Q: The target is a tail tubular protein from Planctomycetes bacterium RBG_16_43_13, possibly one domain of it: MDGYTLLRELRVLLGEPSSGSFLDDRTSYDCLYEAARELCQRTRALTATQAITTVAEQTTYNLNPDFLSLYLTDDENDFIIKYNDGSSNTFLRHRVYDAIVLSDNTTSQSVPDQFTLIDASGISQLTGTATTTAAASNGEATLTDTAASFTNVAAGDYVHNLTDGSHGVVVSKTSSTVLVCALFDGTNNDWTSADSYIITFNGRFALLLDPPPSTASHTITVQYIQMPTPVYSPYKAYRFAPDYKEALVYYAAFKYKYRDREPDFGDRLWKHFDARVRGITRDTRQAKVQGGYRVNFIKPANRSGTRR

The starting design is a 69-residue minibinder: DYREEWYELFDELDEEFERQLEEFEEKYKDDDDEEEFDERYNRLYSRFFDYMFRELREFFRERGLDDDF

The predicted pose of the binder on its target:
């Protein structure tokens, strides 16, 4: 599902031809990326595991920059977060921040048993200058800053070329000094040597553990839903199964109609998204059942005459 | 202005989908093969989306609107 096809389908679904329309390519890509993130959460289509090495008496641990949400099990309403002390695994129990503060266990225990998700502390922006001129190619331009450390930059972070007057997103990180960017609405939408930039982080999270671990070099294993790689050019593609195309387009259209102040039509588009996602999710669960075990089936509601 | 006509077309397509869904549920209401029901449901949805998309594209073609902007 490449950016070219998704933009065309989105414009057709919305009735928004390029002439005389407020829907530009940047807005279209933004709405589609919101759709991709929502789809990842609803379907758990992109999952990953992070292994975190503990530091003695450290309470907070940054999650990977591609973190979108914790993996929540269907059957148990539990997050899959484990603490390994070298011999056994313990599942950490989720608690809201206030419950952890009221427990007052911060220094009295040697093995964590609770966690919460918090905003990561630290720098929320990077600034610098490009060290290499790179023209745009296929809607993307490579930022190189040999003096930078892009270690904590992730795909989906915001980027502004202050010199060119363009803005957009980080598409991918090639290295600690090199980013692929999609830039819009500037003079050239590219990079010239000595161009000034700002990168603004888009969502960073950390685990707060209670009690803090007393021992270094234990392992916290976090299963989580990844942010998808953004598609902000015609030649890049989302890696979802083809069946998710309609879901992406419907949700993106719903987001645009809310921005366009037509929420009633937006709600109809969301209902199509929801119906499609439920259909794909049911089929996937049924396909995994083998050997006489099956998931509970819920048929769609049958409402003759009440839907119009 | 084409927008009122576009919304009317979308309404007709939604009504057609609801009719097809009702026919599907009536046809398979006594079928106890849950896996096959879900596969058929998913195919119905995919076919209808393709149909709807063709109708919406034709709407633009009939009016001389360029979808390559």
């Amino acid at each position: 599902m490449d950016g070219y096809t998704l933009l065309r389908e989105l414009r057709v679904l919305l009735g928004e031809p390029s002439s005389g329309s407020f829907l530009d390519d940047r807005t279209s890509y933004d709405c589609l990326y919101e759709a991709a993130r929502e789809l990842c959460q609803r379907t758990r289509a992109l999952t990953a595991t992070q292994a975190i090495t503990t530091v003695a008496e450290q309470t907070t641990y940054n999650l990977n920059p591609d973190f979108l949400s914790l993996y929540l099990t269907d059957d148990e309403n539990d997050f899959i977060i484990k603490y390994n002390d070298g011999s056994s695994n313990t599942f950490l129990r989720h608690r809201v921040y206030d419950a952890i503060v009221l427990s007052d266990n911060t220094t009295s225990q040697s093995v964590p048993d609770q966690f919460t998700l918090i905003d990561a502390s630290g720098i929320s922006q990077l600034t610098g200058t490009a060290t290499t001129t790179a023209a745009a190619s296929n809607g993307e331009a490579t930022l190189t800053d040999t003096a930078a450390s892009f270690t904590n930059v992730a795909a989906g972070d915001y980027v502004h070329n202050l010199t060119d007057g363009s803005h957009g997103v980080v598409v991918s990180k090639t290295s600690s000094t090199v980013l692929v960017c999609a830039l819009f609405d500037g003079t050239n939408n590219d990079w010239t040597s000595a161009d000034s930039y700002i990168i603004t982080f888009n969502g960073r999270f950390a685990l707060l553990l209670d009690p803090p671990p007393s021992t270094a070099s234990h392992t916290i294993t976090v299963q989580y839903i990844q942010m998808p790689t953004p598609v902000y050019s015609p030649y890049k593609a989302y890696r979802f199964a083809p069946d998710y195309k309609e879901a992406l387009v419907y949700y993106a259209a719903f987001k645009y109609k809310y921005r366009d102040r037509e929420p009633d039509f937006g709600d109809r588009l969301w209902k199509h998204f929801d119906a499609r996602v439920r259909g794909i999710t049911r089929d996937t669960r049924q396909a995994k059942v083998q050997g006489g075990y099956r998931v509970n089936f819920i048929k769609p509601a049958n409402r003759s005459g009440t839907r119009r | 202005d084409y927008r009122e006509e576009w919304y009317e077309l979308f309404d007709e397509l939604d009504e057609e989908f609801e009719r097809q869904l009702e026919e599907f549920e009536e046809k398979y209401k006594d079928d106890d093969d849950e896996e096959e029901f879900d596969e058929r449901y998913n195919r119905l949805y995919s076919r209808f989306f393709d149909y709807m998309f063709r109708e919406l594209r034709e709407f633009f073609r009939e009016r001389g609107l360029d979808d390559d902007f």

How does it sit?

A: Two helices form most of the interface. On the first, W6, Y7 and F10 gather around target F265, while D11 and D14 pair with target R268. The second runs from target R282 past Y250 to V12, and the binder's tail reaches target P17. These structures and all effects on binding are a prediction model's presumably reasonable guesses, not measurements.

Q: What does R3Y/Y41W do?

A: Binder R3 pairs with target E16 and hydrogen-bonds to the G15 backbone, while Y41 rests against target G279. The variant scores below the start. Y3 offers only a hydrogen bond to target E16, and W41 meets target F297 instead. Losing the salt bridge may matter, though either change could be responsible.

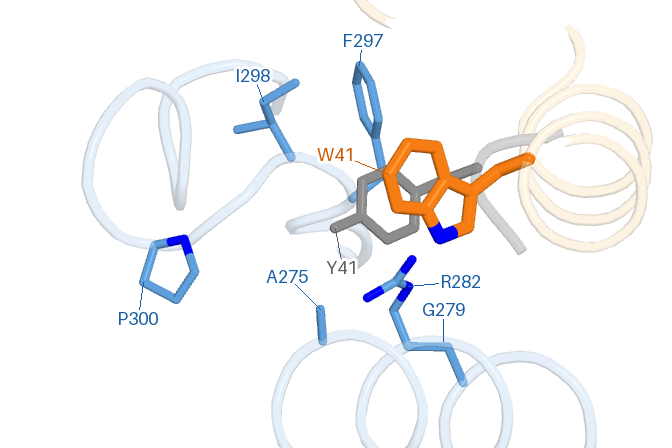
Y41W near target G279 and F297, with the old side chain gray, the new one orange and target residues blue. In every panel, a dashed line is a polar contact in that particular model; some don't hold up in repeat predictions, and the text doesn't count them.

Q: And D14G/E18Q/L56F?

A: Binder D14 engages target R268 and H272, E18 pairs with target R307, and L56 lies against target V12 and L13. Predicted affinity falls sharply. The binder cannot be placed reliably, so its new contacts are unknown. Removing two salt bridges and putting flexible glycine in a helix are plausible causes.

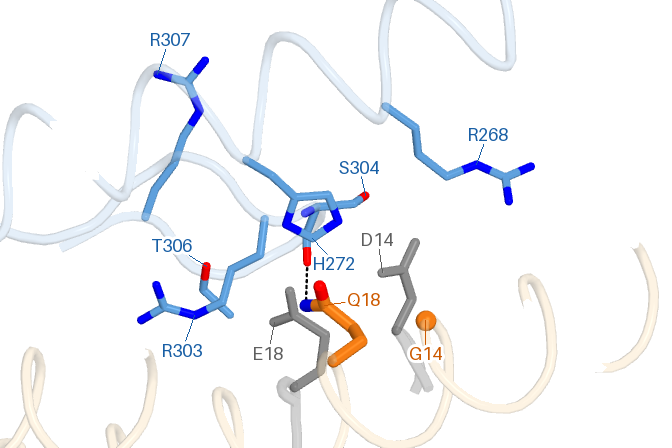
E18Q and D14G, with target R268, H272 and R307.

Q: What about W6F/F49W?

A: Binder W6 touches target L13, L14, G15 and F265, and F49 touches target E246 and Y250. The pair is expected to enhance affinity and becomes the current lead, so both changes carry forward. F6 keeps target L14 and G15, W49 adds target V249, and binder M52 now reaches target L13. The redistributed aromatic bulk probably fits better, but neither change can be credited alone.

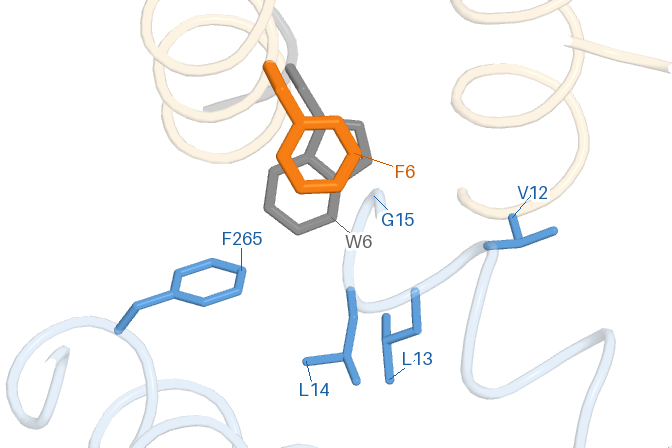
W6F beside target L13, L14, G15 and F265.

Q: How does D38G/F60V fare on that background?

A: Binder D38 forms a salt bridge with target R282, and F60 leans on target G15. The variant scores far below the current lead. G38 only grazes that arginine, and V60 has no consistent partner. Weakening both ends of the second helix's footprint is a likely reason.

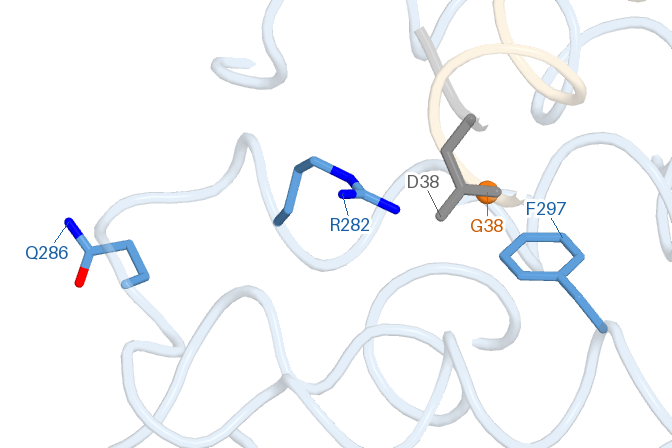
D38G with target R282, Q286 and F297.

Q: What happens with W49Y/F53N/D68T?

A: Binder W49 covers target E246, V249 and Y250; F53 covers target E9, V12 and L13; and D68 meets the target's P17 to S19 loop. Predicted affinity is essentially unchanged, and the current lead stays. N53 makes little contact, but Y49 hydrogen-bonds to target E9 and T68 to target S18. These polar bonds may offset the lost packing.

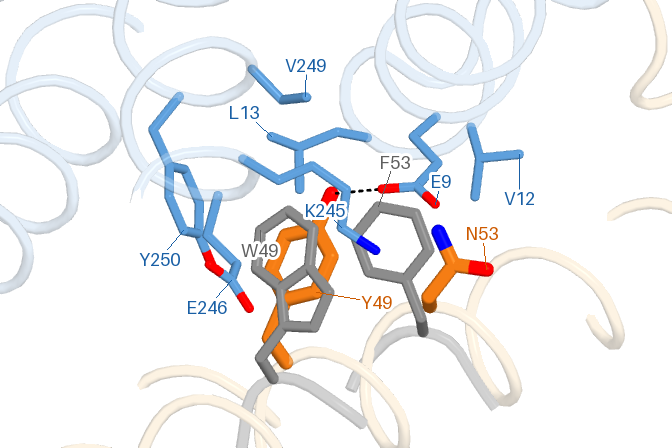
W49Y and F53N, with target E9, V12, E246 and Y250.

Q: And F10N/W49F?

A: Binder F10 sits against target L13, F265 and R268, and W49 against target E246, V249 and Y250. This variant is inferior by the score. Of those target partners, N10 retains only F265, and F49 gives up V249. Both side chains shrink, so reduced nonpolar contact probably explains it.

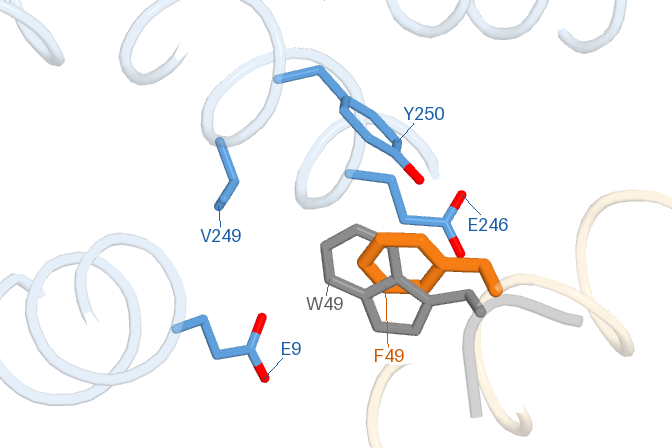
W49F beside target E246, V249 and Y250.

Q: What does Y2L/N42D/F69Y do?

A: Binder Y2 hydrogen-bonds to the backbone of target G15, and N42 to target R276 and G279. F69 contacts target R8, R11, V12, E16 and P17. The combination is computed to be strongly unfavorable. The binder shifts and L2 disengages, although Y69 keeps most of its neighbors. D42 pairs with target R276 but also approaches target D243 and D283, whose repulsion may undercut the new salt bridge.

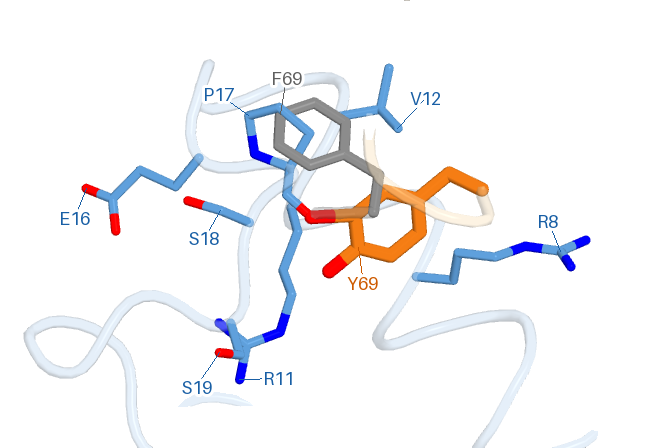
F69Y near target R8, R11, V12 and P17, with the old binder overlaid on the new pose.

Q: How about F6Y/M52I?

A: Binder F6 touches target L14 and G15, while M52 spans target L13 and Y250. Predicted affinity falls. Y6 gains target F265 and a hydrogen bond to the L13 backbone, but I52 merely brushes target Y250. Losing methionine's long reach may outweigh what tyrosine adds.

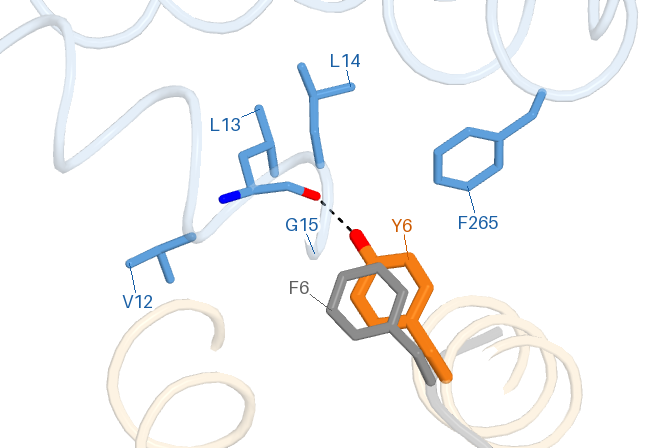
F6Y with target L13, L14, G15 and F265.

Q: And F10V/E35Q?

A: Binder F10 contacts target L13, F265 and R268, whereas E35 only skims target D283 and Q286. The variant scores below the current lead. V10 reaches just target F265, and Q35 remains marginal. Valine is nonpolar but probably too small to replace the ring.

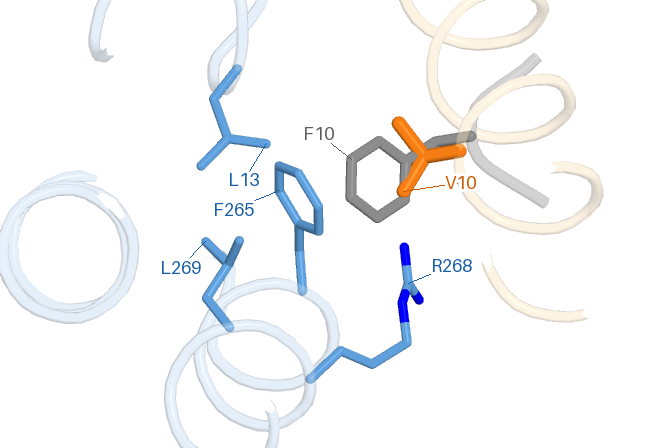
F10V among target L13, F265, R268 and L269.

Q: What comes of E34R/F69D?

A: Binder E34 pairs with target R294, and F69 nestles among target R11, V12, E16 and P17. These changes are expected to reduce affinity. Neither new residue holds a lasting contact, and binder D68 slips off target P17. The charge reversal and the loss of the tail's aromatic ring could each contribute.

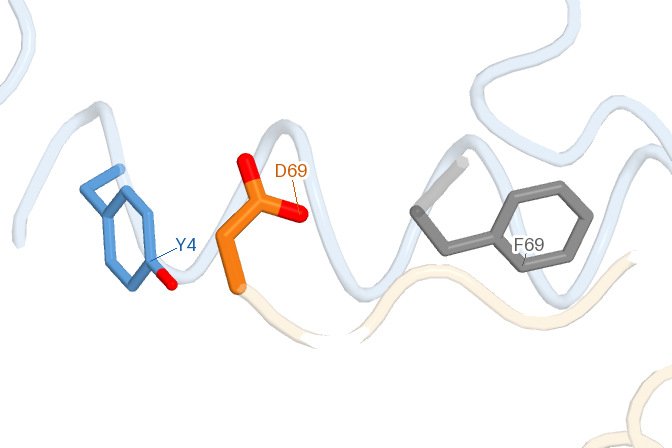
F69D with target Y4, the old binder superimposed on the new pose.

Q: What about Y2R/D68N?

A: Binder Y2 bonds to the backbone of target G15, and D68 touches target P17 while hydrogen-bonding to S18 and S19. The pair is computed to be unfavorable. R2 finds no stable partner, and N68 keeps only part of the loop bonding. The binder shifts, with its R3 leaving the target backbone and pairing with target D260 and E262. Both ends may therefore help position the binder.

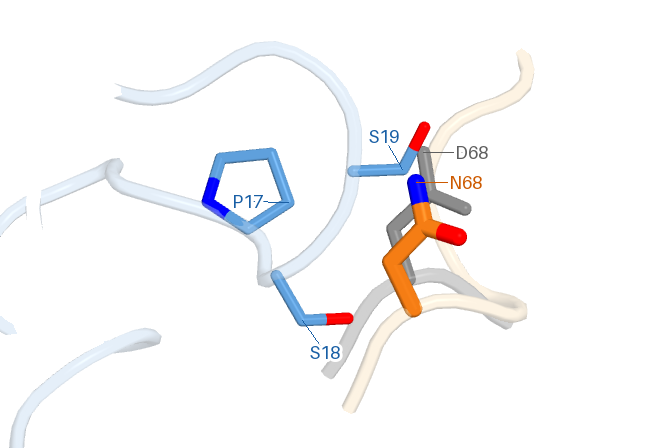
D68N beside target P17, S18 and S19.

Q: How does R3N/Y7K/D38Q compare?

A: Binder R3 and D38 form salt bridges with target E16 and R282, respectively. Y7 hydrogen-bonds to target K257 and E262 and rests on F265. Predicted affinity falls steeply. N3 disengages, Q38 hardly reaches target G279, and K7 pairs with target E262. That new pairing apparently cannot replace the lost bridges and tyrosine's mix of packing and hydrogen bonding.

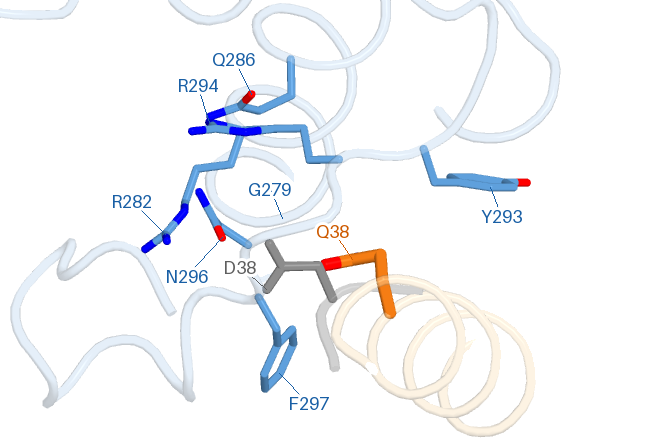
D38Q with target G279, R282 and Q286.

Q: And Y7M/F10L/F53K?

A: Binder Y7 and F10 share target F265, with Y7 also bonding to target K257 and E262. F53 covers target E9, V12 and L13. The variant is far inferior by the score. M7 and L10 retain only target F265, while K53 pairs with target E9 but lies near the positive K245. Lost hydrogen bonds and thinner packing probably add up.

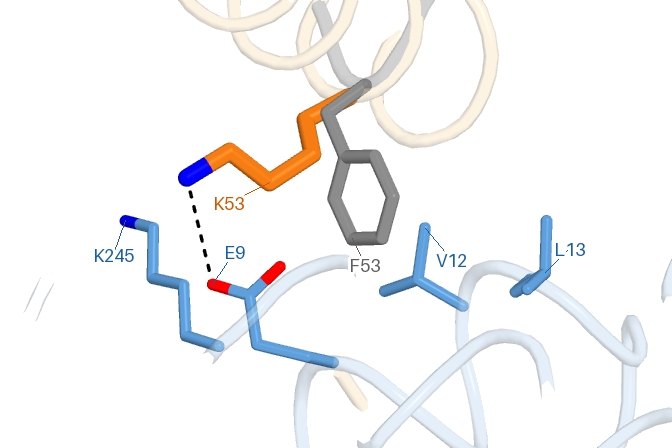
F53K among target E9, V12, L13 and K245.

Q: What does D11E/D68N do?

A: Binder D11 pairs with target R268, and D68 holds target P17, S18 and S19. The variant scores below the current lead. E11 preserves the salt bridge and adds packing, but N68 keeps only a bond to target S19. A looser tail is a plausible cause, as in the other D68N variant, though neither isolates that change.

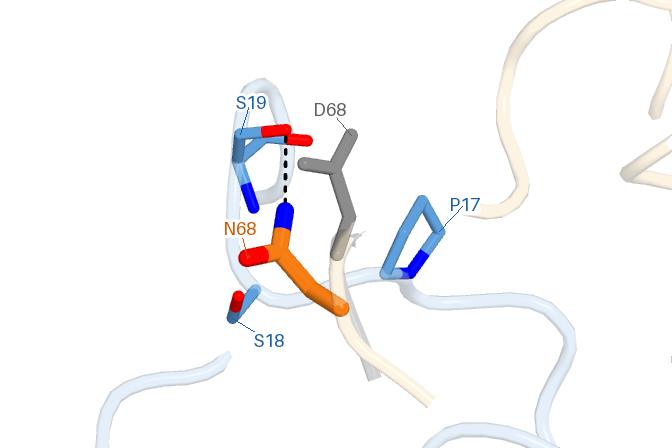
D68N with the target loop residues P17, S18 and S19.

Q: What happens with Y2F/Y41E/L56E?

A: Binder Y2 bonds to target G15, Y41 lightly touches target A275 and R282, and L56 sits on target V12 and L13. The changes are expected to reduce affinity greatly. No dependable binding arrangement emerges, so new contacts cannot explain why. Placing a charge against the nonpolar patch is one suspect, and removing Y2's hydroxyl is another.

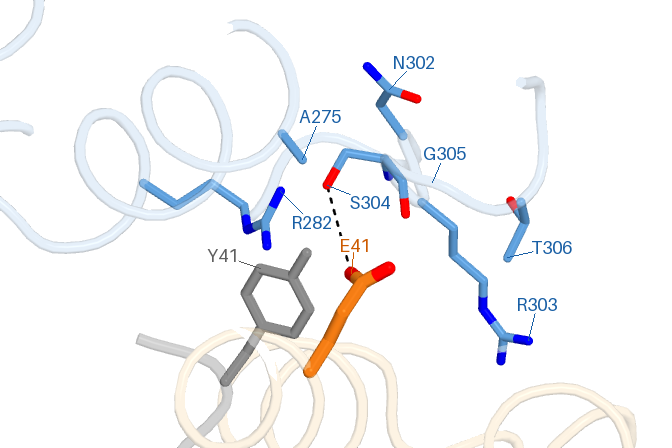
Y41E with target A275 and R282.

Q: And F37Y/F53M/F60L?

A: Binder F37 has no regular target partner, F53 covers target E9, V12 and L13, and F60 touches target G15. Predicted affinity rises, making this the current lead. Y37 reaches target P300, while M53 and L60 keep their predecessors' partners. Binder R57 gains a salt bridge with target E9 and L65 meets target P17, although R3 loses its bonds to the target backbone. Slimmer nonpolar side chains may let the helix settle, but the individual contributions are unresolved.

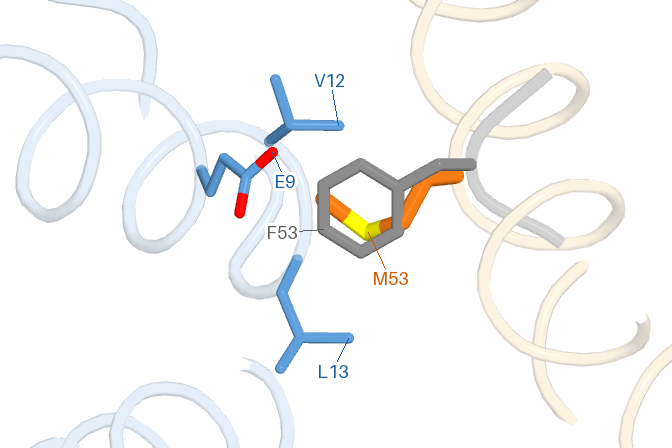
F53M against target E9, V12 and L13.

Q: Which design is best overall?

A: The one carrying W6F/F37Y/F49W/F53M/F60L, which scores far above the start and has a confidently predicted interface: DYREEFYELFDELDEEFERQLEEFEEKYKDDDDEEEYDERYNRLYSRFWDYMMRELREFLRERGLDDDF

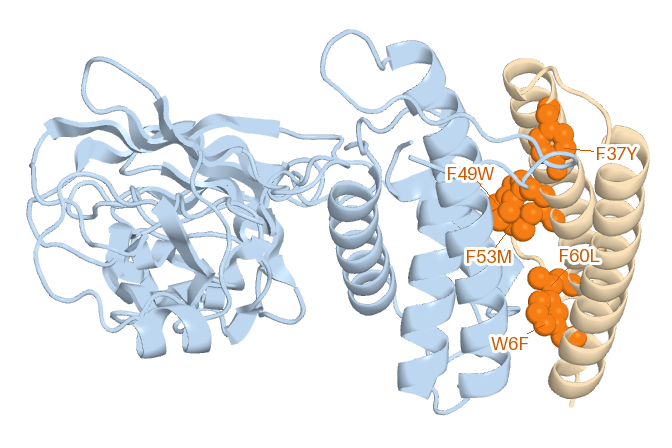
The final complex, with the target pale blue, the binder pale orange and side chains that differ from the start as orange spheres.

Q: What does this target want from a binder?

A: The predictions favor a nonpolar core over target V12, L13, Y250 and F265. On the binder, that means aromatic F6, Y7, F10 and W49, flexible M52 and M53, and leucines at 56 and 60. Position 53 seems fairly tolerant, whereas every variant with a smaller residue at 10 scores lower.

Around that core, they favor matched charges: binder R3 with target E16, D11 and D14 with target R268, D38 with target R282, and R57 with target E9. Hydrogen bonds link binder Y2 to target G15, Y7 to target K257 and E262, Y45 to target H272, and N42 and S46 to target R276. At the edges, binder Y37 and F69 add packing.

They disfavor variants that put glycine in place of charge-paired helix residues, acids at binder positions 42, 56 or 69, isoleucine at 52 or asparagine at 68. Since every variant combines changes, these preferences are inferences, but a recurring pattern is that a new salt bridge does not rescue predicted affinity when established packing and hydrogen bonds are given up.